User: The target is a RelE/StbE family addiction module toxin from Treponema pedis.

Target sequence: MTVVLTNAAKKNLKALDKTAAKEIIKYLREIERLENPKIKGKSLKGNLSGLWRYRVMNYRILCRILEDKMIIYVIKIGHRKDVYSRIPVQV

Starting nanobody, numbered sequentially along the chain: EVQLVESGGGLVRAGGSLRLSCAASLRTDDNFMFDMGWFRQDPGKEREFVAAIDWNNGRTSYPDSVKGRFTISKDNARNAVYLQMNNLKPEDTAVYYCAVEVIDFRLLGWQYYWGQGTQVTVSS

In silico complex, binder last:
């Protein structure tokens, strides 16, 4: 699978502390190597249905996994207290 | 590929001052600078950390050997850092290297880039 950061996710990473940003990048690299990216993380429900969530320390990574294209779009990265608000609409 | 251009080195008497400059040529949307700073090296010795600045929040770091005498600053518009060196001592004689840590969002990795160095010589 290929991990692709949206412009919003890149902006989120640029705003994080260096240590947190490095741990998140390291985690995403590990996800990229998995044959099944869904062995980690959880699906989201309700109004967030269709999104996948990973956890790194106090941070959350919100993704859309497009299995037919072999792409994991990272759409938002943020602290667990803030990440579920104001999620960017992609289409 | 990041290129670093250092300048401002030279010969100065003990107690004097110098200001080093380093500009980074980094121009892609998939790259982001984290730390930028300075190291120094005498021939035959390991490189010694001198100063660093966090590119985002501007926090600085110094070893005790230069704390209070050296000040690092940055210029976001020029992708540059400066090292103001005051009260220079003969022990500060070294080649000074600029360094930057860069994240590559496409490759999901990070790397340090180094300049070619500038000589600082402090005479008695």
């Amino acid at each position: 699978m290929t991990v692709v950061l949206t412009n919003a996710a890149k902006k989120n990473l640029k705003a994080l502390d260096k240590t947190a940003a490095k741990e998140i990048i390291k985690y995403l690299r590990e996800i990229e190597r998995l044959e099944n990216p869904k062995i980690k993380g959880k699906s989201l429900k309700g109004n967030l249905s269709g999104l996948w969530r990973y956890r790194v320390m106090n941070y959350r990574i919100l993704c859309r996994i497009l299995e037919d294209k072999m792409i994991i779009y990272v759409i938002k990265i943020g602290h667990r207290k803030d990440v579920y608000s104001r999620i960017p609409v992609q289409v | 590929e990041v290129q670093l251009v250092e300048s401002g080195g030279g010969l100065v008497r003990a107690g004097g001052s110098l200001r080093l400059s380093c500009a980074a040529s980094l121009r892609t949307d998939d790259n982001f600078m984290f730390d930028m700073g300075w190291f120094r090296q005498d021939p035959g010795k390991e490189r010694e950390f001198v100063a660093a600045i966090d590119w985002n929040n501007g926090r600085t770091s110094y070893p005790d050997s230069v704390k209070g005498r050296f000040t690092i600053s940055k210029d976001n518009a020029r992708n540059a850092v400066y090292l103001q060196m005051n009260n220079l001592k003969p022990e500060d004689t070294a080649v000074y290297y600029c360094a930057v840590e860069v994240i590559d969002f496409r490759l999901l990795g990070w790397q340090y880039y180094w300049g070619q160095g500038t000589q600082v010589t402090v005479s008695s």

Model: All structures and binding outcomes here are computed, with no experiment behind them.

User: Can F105H with L108Q, both in the binder's CDR3, be regarded as beneficial?

Model: No, the pair is predicted to be severely detrimental. In the template, the best design so far, F105 lies against target L5, K10, L13 and K14. L108 nestles among target V3, I25, L28 and R29, and its backbone hydrogen-bonds to R29. The variant cannot be placed reliably, plausibly because polar replacements suit these greasy patches poorly.

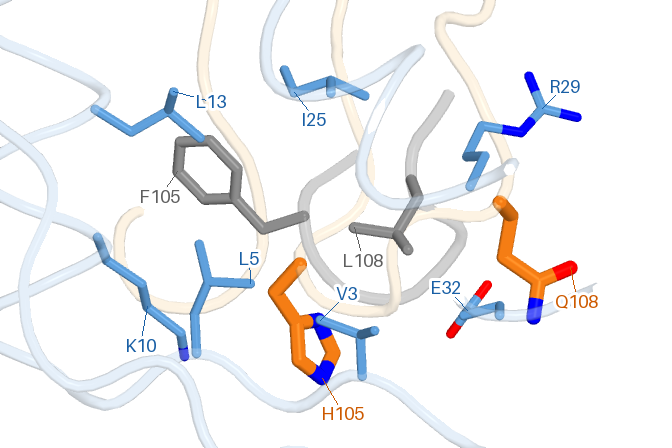
Binder F105H and L108Q near target V3, L5, K10, L13, I25 and R29, with old side chains gray, new ones orange and target residues blue. Here and below, any dashes link polar atoms that lie close in one sampled model; the text counts only contacts that most of the models share.

User: Is the L108M, Y112G variant predicted to bind more strongly?

Model: No, it appears to bind far more weakly, and its position is uncertain. Methionine keeps binder position 108 hydrophobic but is more flexible than leucine. Y112, also in CDR3, has no steady target contact, though glycine there might loosen the loop. Either could be responsible.

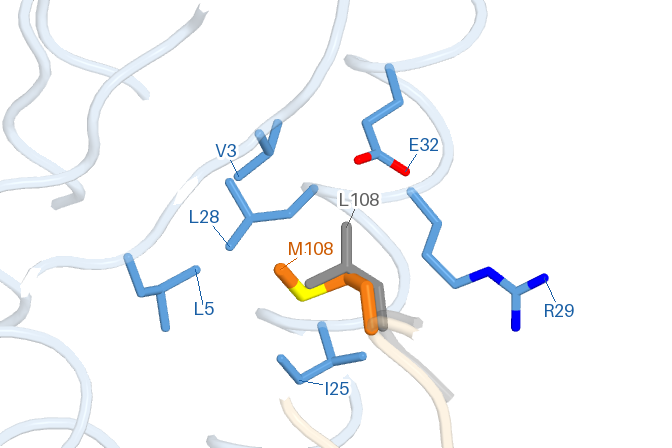
Binder L108M beside target V3, L5, I25, L28 and R29.

User: Are D35Y in CDR1 and G109A in CDR3 tolerated without loss of affinity?

Model: Yes, predicted affinity is about unchanged. Binder Y35 still rests against target K18 but gives up the aspartate's salt bridge, and A109 loses glycine's faint contact with target I25 and R29. Binder L108 gains target L5 and E32, and binder W110 gains target A21, which may compensate. The template stays.

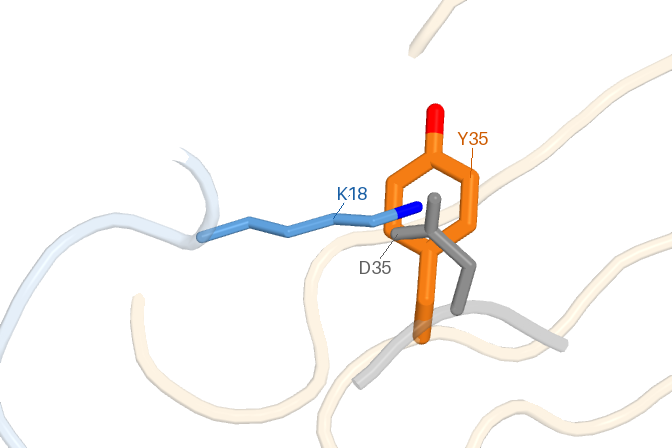
Binder D35Y beside target K18.

User: Is L108Q with G109D harmful or helpful?

Model: Very harmful, the predictions suggest, with no dependable binding arrangement. Glutamine again puts a polar group where leucine meets target V3, I25 and L28, while aspartate adds a charge where glycine grazes target I25 and R29. L108Q has now appeared in two failing pairs, making it a suspect.

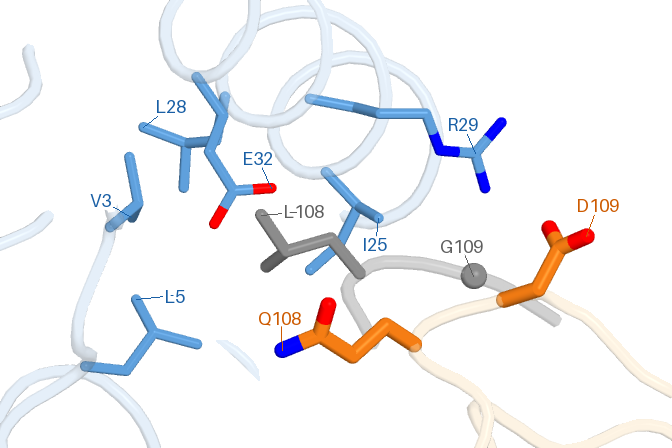
Binder L108Q and G109D laid onto the template's pose, near target V3, I25, L28 and R29.

User: Is the variant with N56Y in CDR2 and I103M in CDR3 worse at binding than the template?

Model: Yes, it is predicted to be much worse. Binder N56 hydrogen-bonds to the backbone of target K14, and binder I103 brushes target K22 and I25. The larger tyrosine or longer methionine may not fit, but without a trustworthy complex the contacts cannot say which.

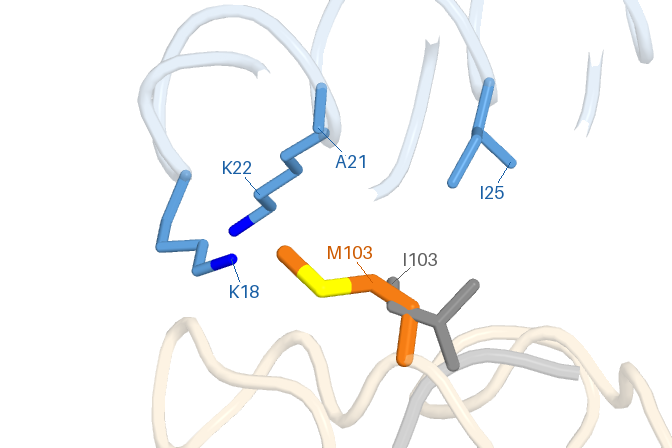
Binder I103M near target K18, A21, K22 and I25.

User: What would you anticipate from D29T in CDR1 with Y112W?

Model: Essentially no change in predicted binding. Neither original residue has a steady target contact; T29 just reaches target K10, and W112 stays clear. Binder E101 loses its salt bridge to target K18, and binder L108 its backbone bond to target R29, at little apparent cost. Neither mutation is kept.

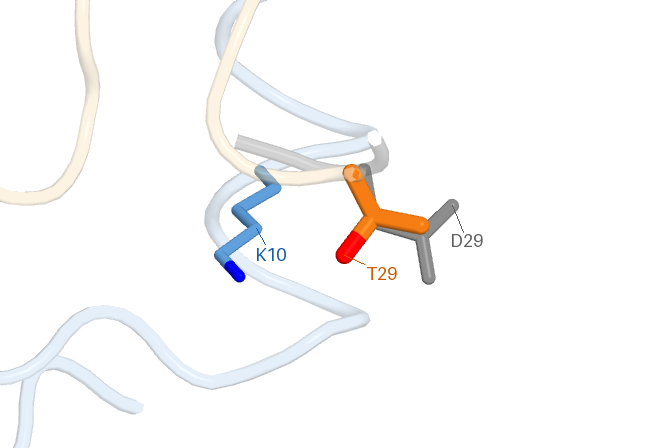
Binder D29T near target K10.

User: Can F32L in CDR1 with W110R in CDR3 be regarded as beneficial?

Model: No, the pair is predicted to be detrimental. Binder L32 keeps phenylalanine's contact with target K14. W110, however, covers target K22 and I25, whereas arginine loses I25 and brings a positive charge close to K22, which is the likelier problem. Other contacts shift too: binder D54 gains a salt bridge to target K18, while binder N56 loses its hydrogen bond.

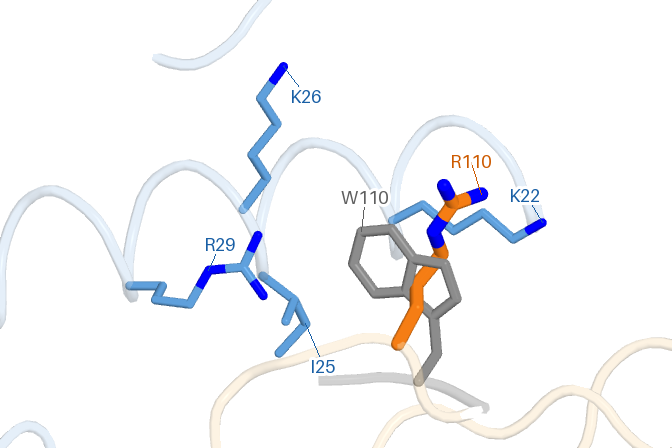
Binder W110R near target K22, I25, K26 and R29.

User: Is the N56S, G109T variant predicted to bind more strongly?

Model: Yes, it appears to bind more strongly, and it becomes the template. The contacts do not explain why: binder S56 lacks asparagine's hydrogen bond to target K14, and T109 only skims target I25 and R29, as glycine does. Threonine might steady CDR3, but neither mutation can take sole credit.

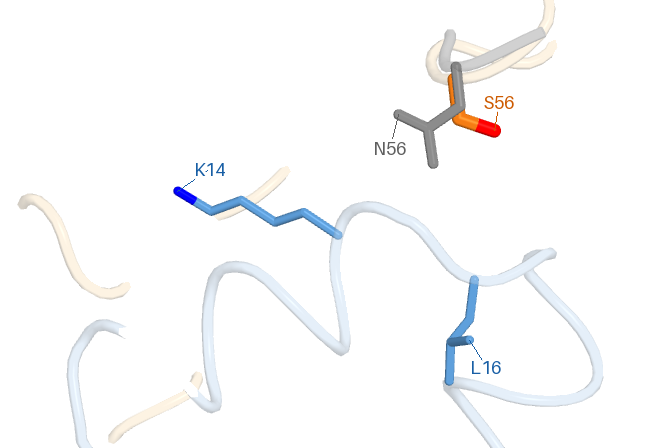
Binder N56S near target K14 and L16.

User: Are E101W and L108I, both in CDR3, tolerated without loss of affinity?

Model: No, predicted affinity falls sharply and the binder finds no convincing placement. E101 forms salt bridges with target K18 and K22, which tryptophan cannot make. Isoleucine at binder position 108 is a milder change, so the lost charge and added bulk at 101 seem the more probable cause.

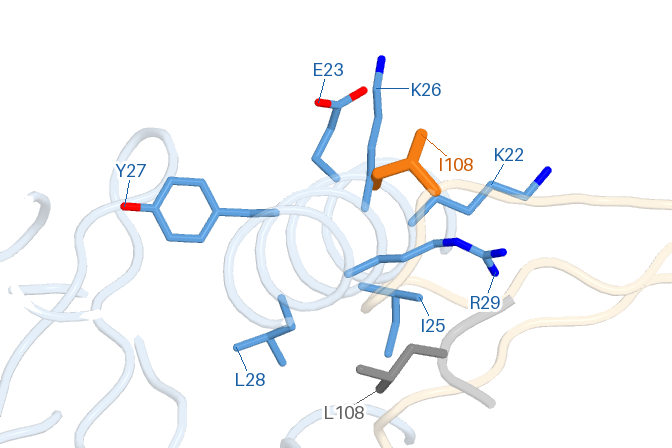
Binder L108I laid onto the template's pose, near target I25, L28 and R29.

User: Is L108I with F34L in CDR1 harmful or helpful?

Model: Neither, going by the predictions, so the template stays. Binder I108 keeps target V3, I25, L28 and R29 and adds L5, while losing E32 and the backbone bond. Binder L34 retains only target K22, where phenylalanine also covers K18 and A21. A new salt bridge from binder D54 to target K18 may offset that. Isoleucine can evidently fit, which strengthens the case against E101W.

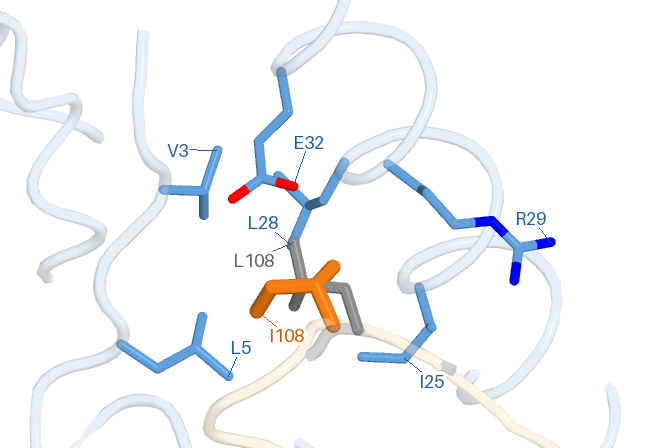
Binder L108I among target V3, L5, I25, L28 and R29.

User: Is the variant with D54R in CDR2 and I103V worse at binding than the template?

Model: No, it is predicted to be far better, and both mutations carry forward. Binder D54 only grazes target K18, and arginine puts a like charge near that lysine, which would normally be unfavorable. V103 rests on target I25, as isoleucine does in the outgoing template.

The gain may come from a slight reseating. Binder F34 trades target K22 for K14, binder S56 hydrogen-bonds to the K14 backbone, and binder E101 presses against K18, although L108 loses its backbone bond. Which mutation drives this is unresolved.

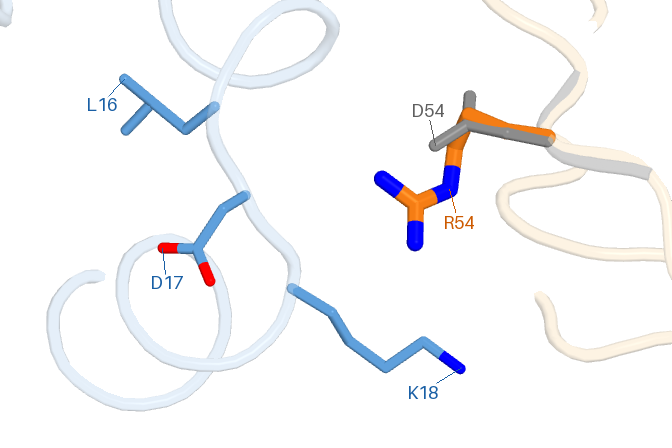
Binder D54R near target L16, D17 and K18, with the old binder laid onto the new pose.

User: What would you anticipate from R54W with L108W?

Model: A steep decline in predicted binding, with no settled pose. R54W removes the like charge near target K18, but both mutations add large rings. Binder L108 already sits among target V3, I25, L28, R29 and E32, where tryptophan may be too big.

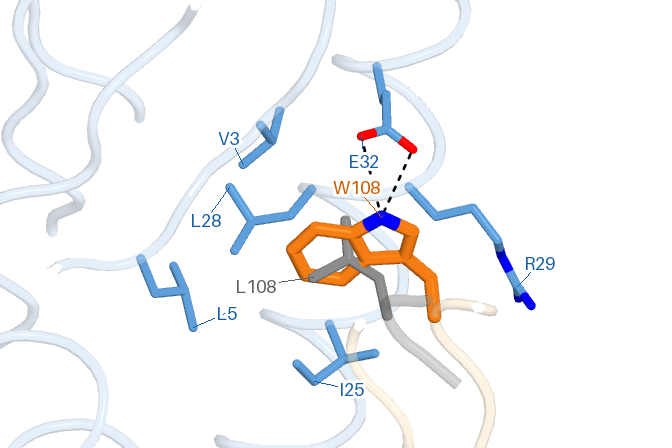
Binder L108W beside target V3, I25, L28, R29 and E32.

User: Can F105Y with W110Q be regarded as beneficial?

Model: No, the pair is predicted to be strongly detrimental, leaving the complex ill-defined. Tyrosine adds a hydroxyl where binder F105 meets target L5 and L13, and glutamine removes the broad ring covering target A21, K22 and I25. Both plausibly weaken nonpolar packing.

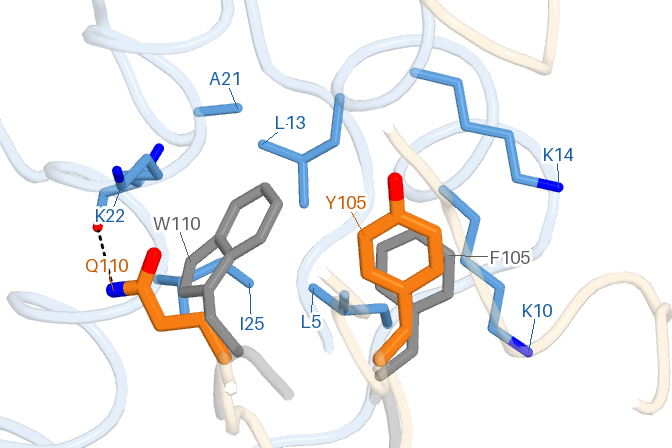
Binder F105Y and W110Q near target L5, K10, L13, K14, A21, K22 and I25.

User: Is the E101K, L108P variant predicted to bind more strongly?

Model: No, it appears far weaker and cannot be positioned with confidence. Lysine at binder position 101 would turn attraction to target K18 and K22 into repulsion. Proline shortens the reach of binder position 108 and constrains its backbone. Either might be enough.

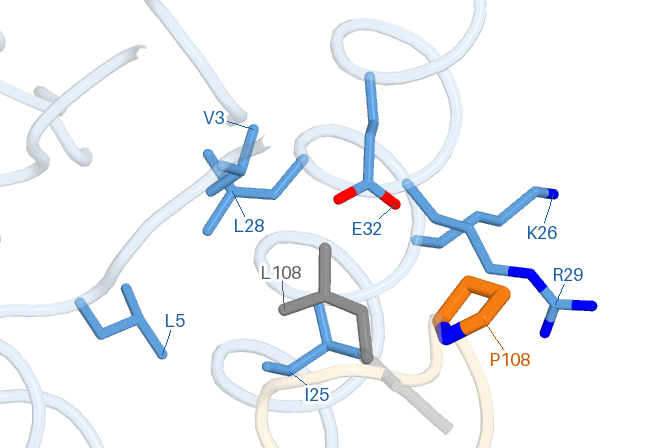
Binder L108P laid onto the template's pose, near target V3, I25, L28, R29 and E32.

User: Are F32R and L108I tolerated without loss of affinity?

Model: No, much of the predicted affinity is lost, and no reliable pose emerges. Binder F32 leans on target K14, where arginine would bring two positive charges together. L108I was accommodated in round 10, so F32R is the stronger suspect, though the template has changed since.

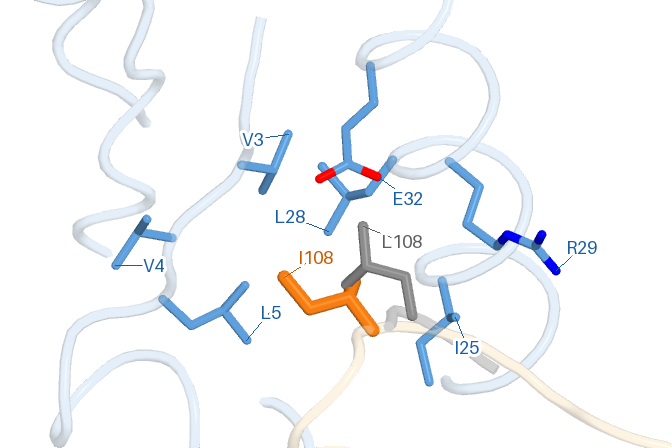
Binder L108I near target V3, L5, I25, L28 and R29.

User: Is F105I with T109S harmful or helpful?

Model: Harmful, according to the predictions. Binder F105 sits firmly against target L5, K10, L13 and K14, but isoleucine only brushes the first three. S109 keeps threonine's light contact with target I25 and R29. Binder E101 also loses its salt bridge to target K22, and binder W110 slips off target I25. Position 105 seems to need the ring's size as well as its hydrophobicity.

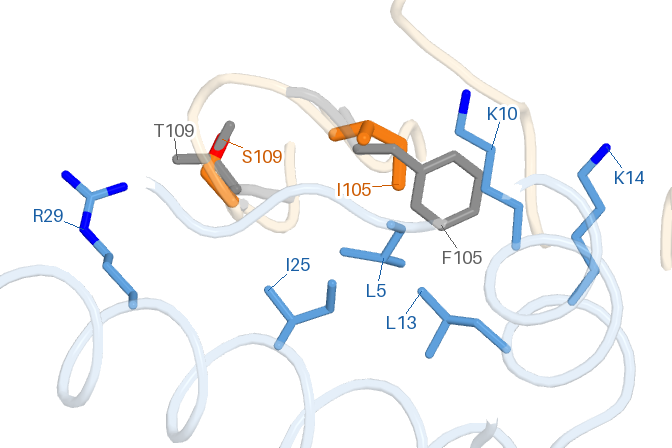
Binder F105I and T109S near target L5, K10, L13, K14, I25 and R29.

User: Is the F34L, L108Y variant worse at binding than the template?

Model: Yes, it is predicted to be far worse, with its placement in doubt. Leucine shrinks the binder side chain covering target K14, K18 and A21, while tyrosine brings bulk and a hydroxyl toward target V3, I25 and L28. F34L was tolerated alongside L108I on an earlier template, which tentatively points to L108Y.

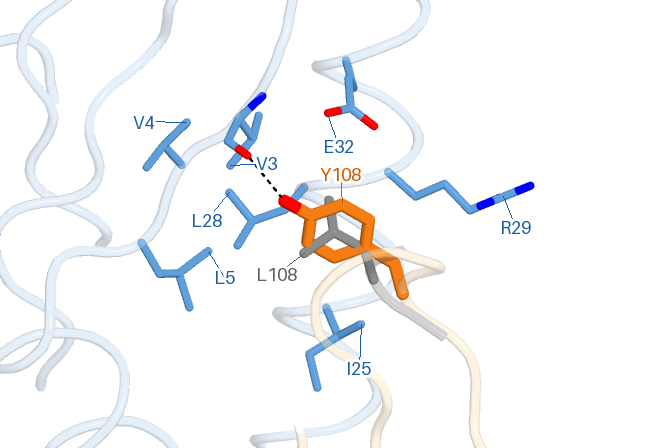
Binder L108Y beside target V3, L5, I25, L28 and R29.

User: What would you anticipate from F34L with W110T?

Model: A large decline in predicted binding. Binder L34 keeps target K18 and picks up K22, but lets go of K14 and A21. T110 only skims target K22 and I25, where tryptophan covers both plus A21. Binder S56 also loses its hydrogen bond. Shrinking both aromatics probably leaves too little contact with this helix.

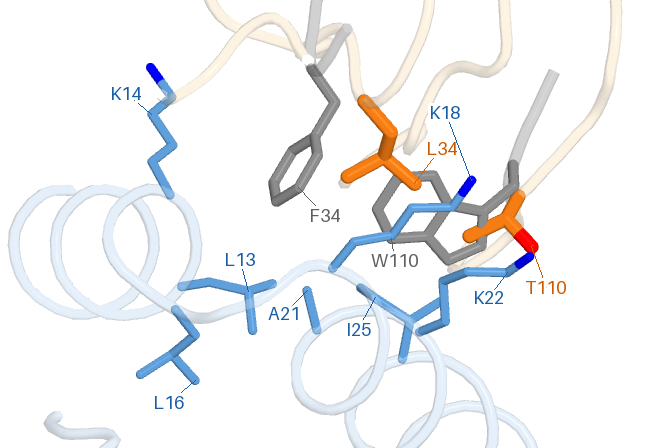
Binder F34L and W110T near target K14, K18, A21, K22 and I25.

User: Can T109E with W110E be regarded as beneficial?

Model: No, the pair is predicted to be highly detrimental, with no credible docking. Glutamates might seem suited to nearby target K22 and R29, but binder T109 and W110 both lie by target I25, and W110 also covers A21. Charge apparently cannot replace that nonpolar contact.

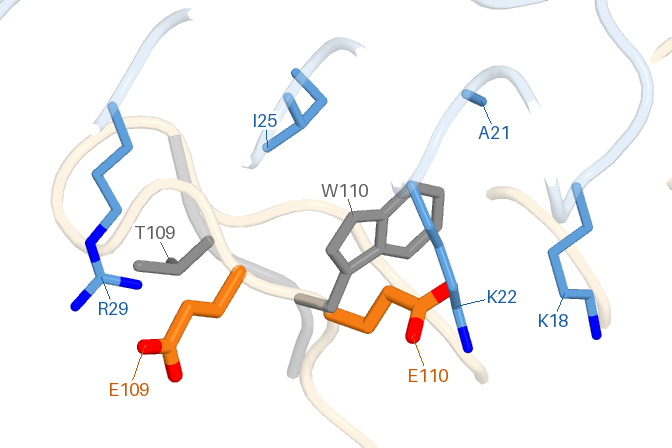
Binder T109E and W110E laid onto the template's pose, near target A21, K22, I25 and R29.

User: Which design is best overall?

Model: The round 11 design, carrying D54R, N56S, I103V and G109T. It is predicted to bind far better than the start, with a confidently modelled interface.

Final sequence: EVQLVESGGGLVRAGGSLRLSCAASLRTDDNFMFDMGWFRQDPGKEREFVAAIRWSNGRTSYPDSVKGRFTISKDNARNAVYLQMNNLKPEDTAVYYCAVEVVDFRLLTWQYYWGQGTQVTVSS

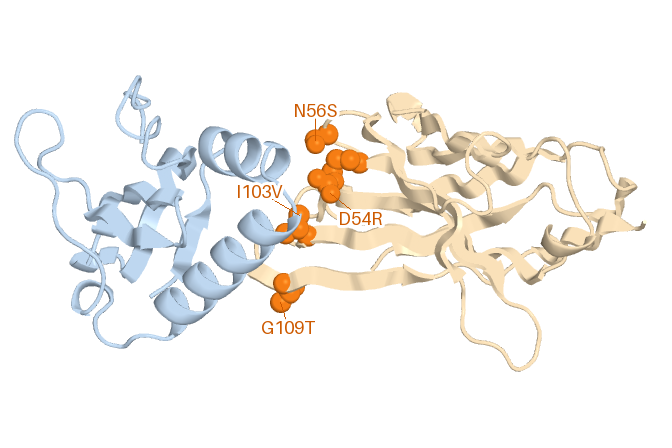
The whole final complex, with the target pale blue, the binder pale orange and side chains that differ from the start as orange spheres.

User: What does this target want from a binder?

Model: The predictions favor well-fitted hydrophobic side chains in CDR3: phenylalanine at 105 against target L5, K10, L13 and K14; leucine, or sometimes isoleucine, at 108 against target V3, I25 and L28; and tryptophan at 110 over target A21, K22 and I25. They also favor an acidic binder E101 facing target K18 and K22. In CDR1, F32 and F34 lie along the target's lysine-rich surface, and D35 adds a salt bridge to K18 that appears replaceable.

The predicted gains come from around this core, through the binder pairs S56 with T109 and R54 with V103. Avoid polar or bulky residues at 108, losing the rings at 105 and 110, and replacing the acid at 101. Positive charge at 32, 101 or 110 also accompanies weaker predicted binding, though R54 shows it can be accommodated elsewhere. Because every mutation comes paired with another, these single-position preferences remain inferences.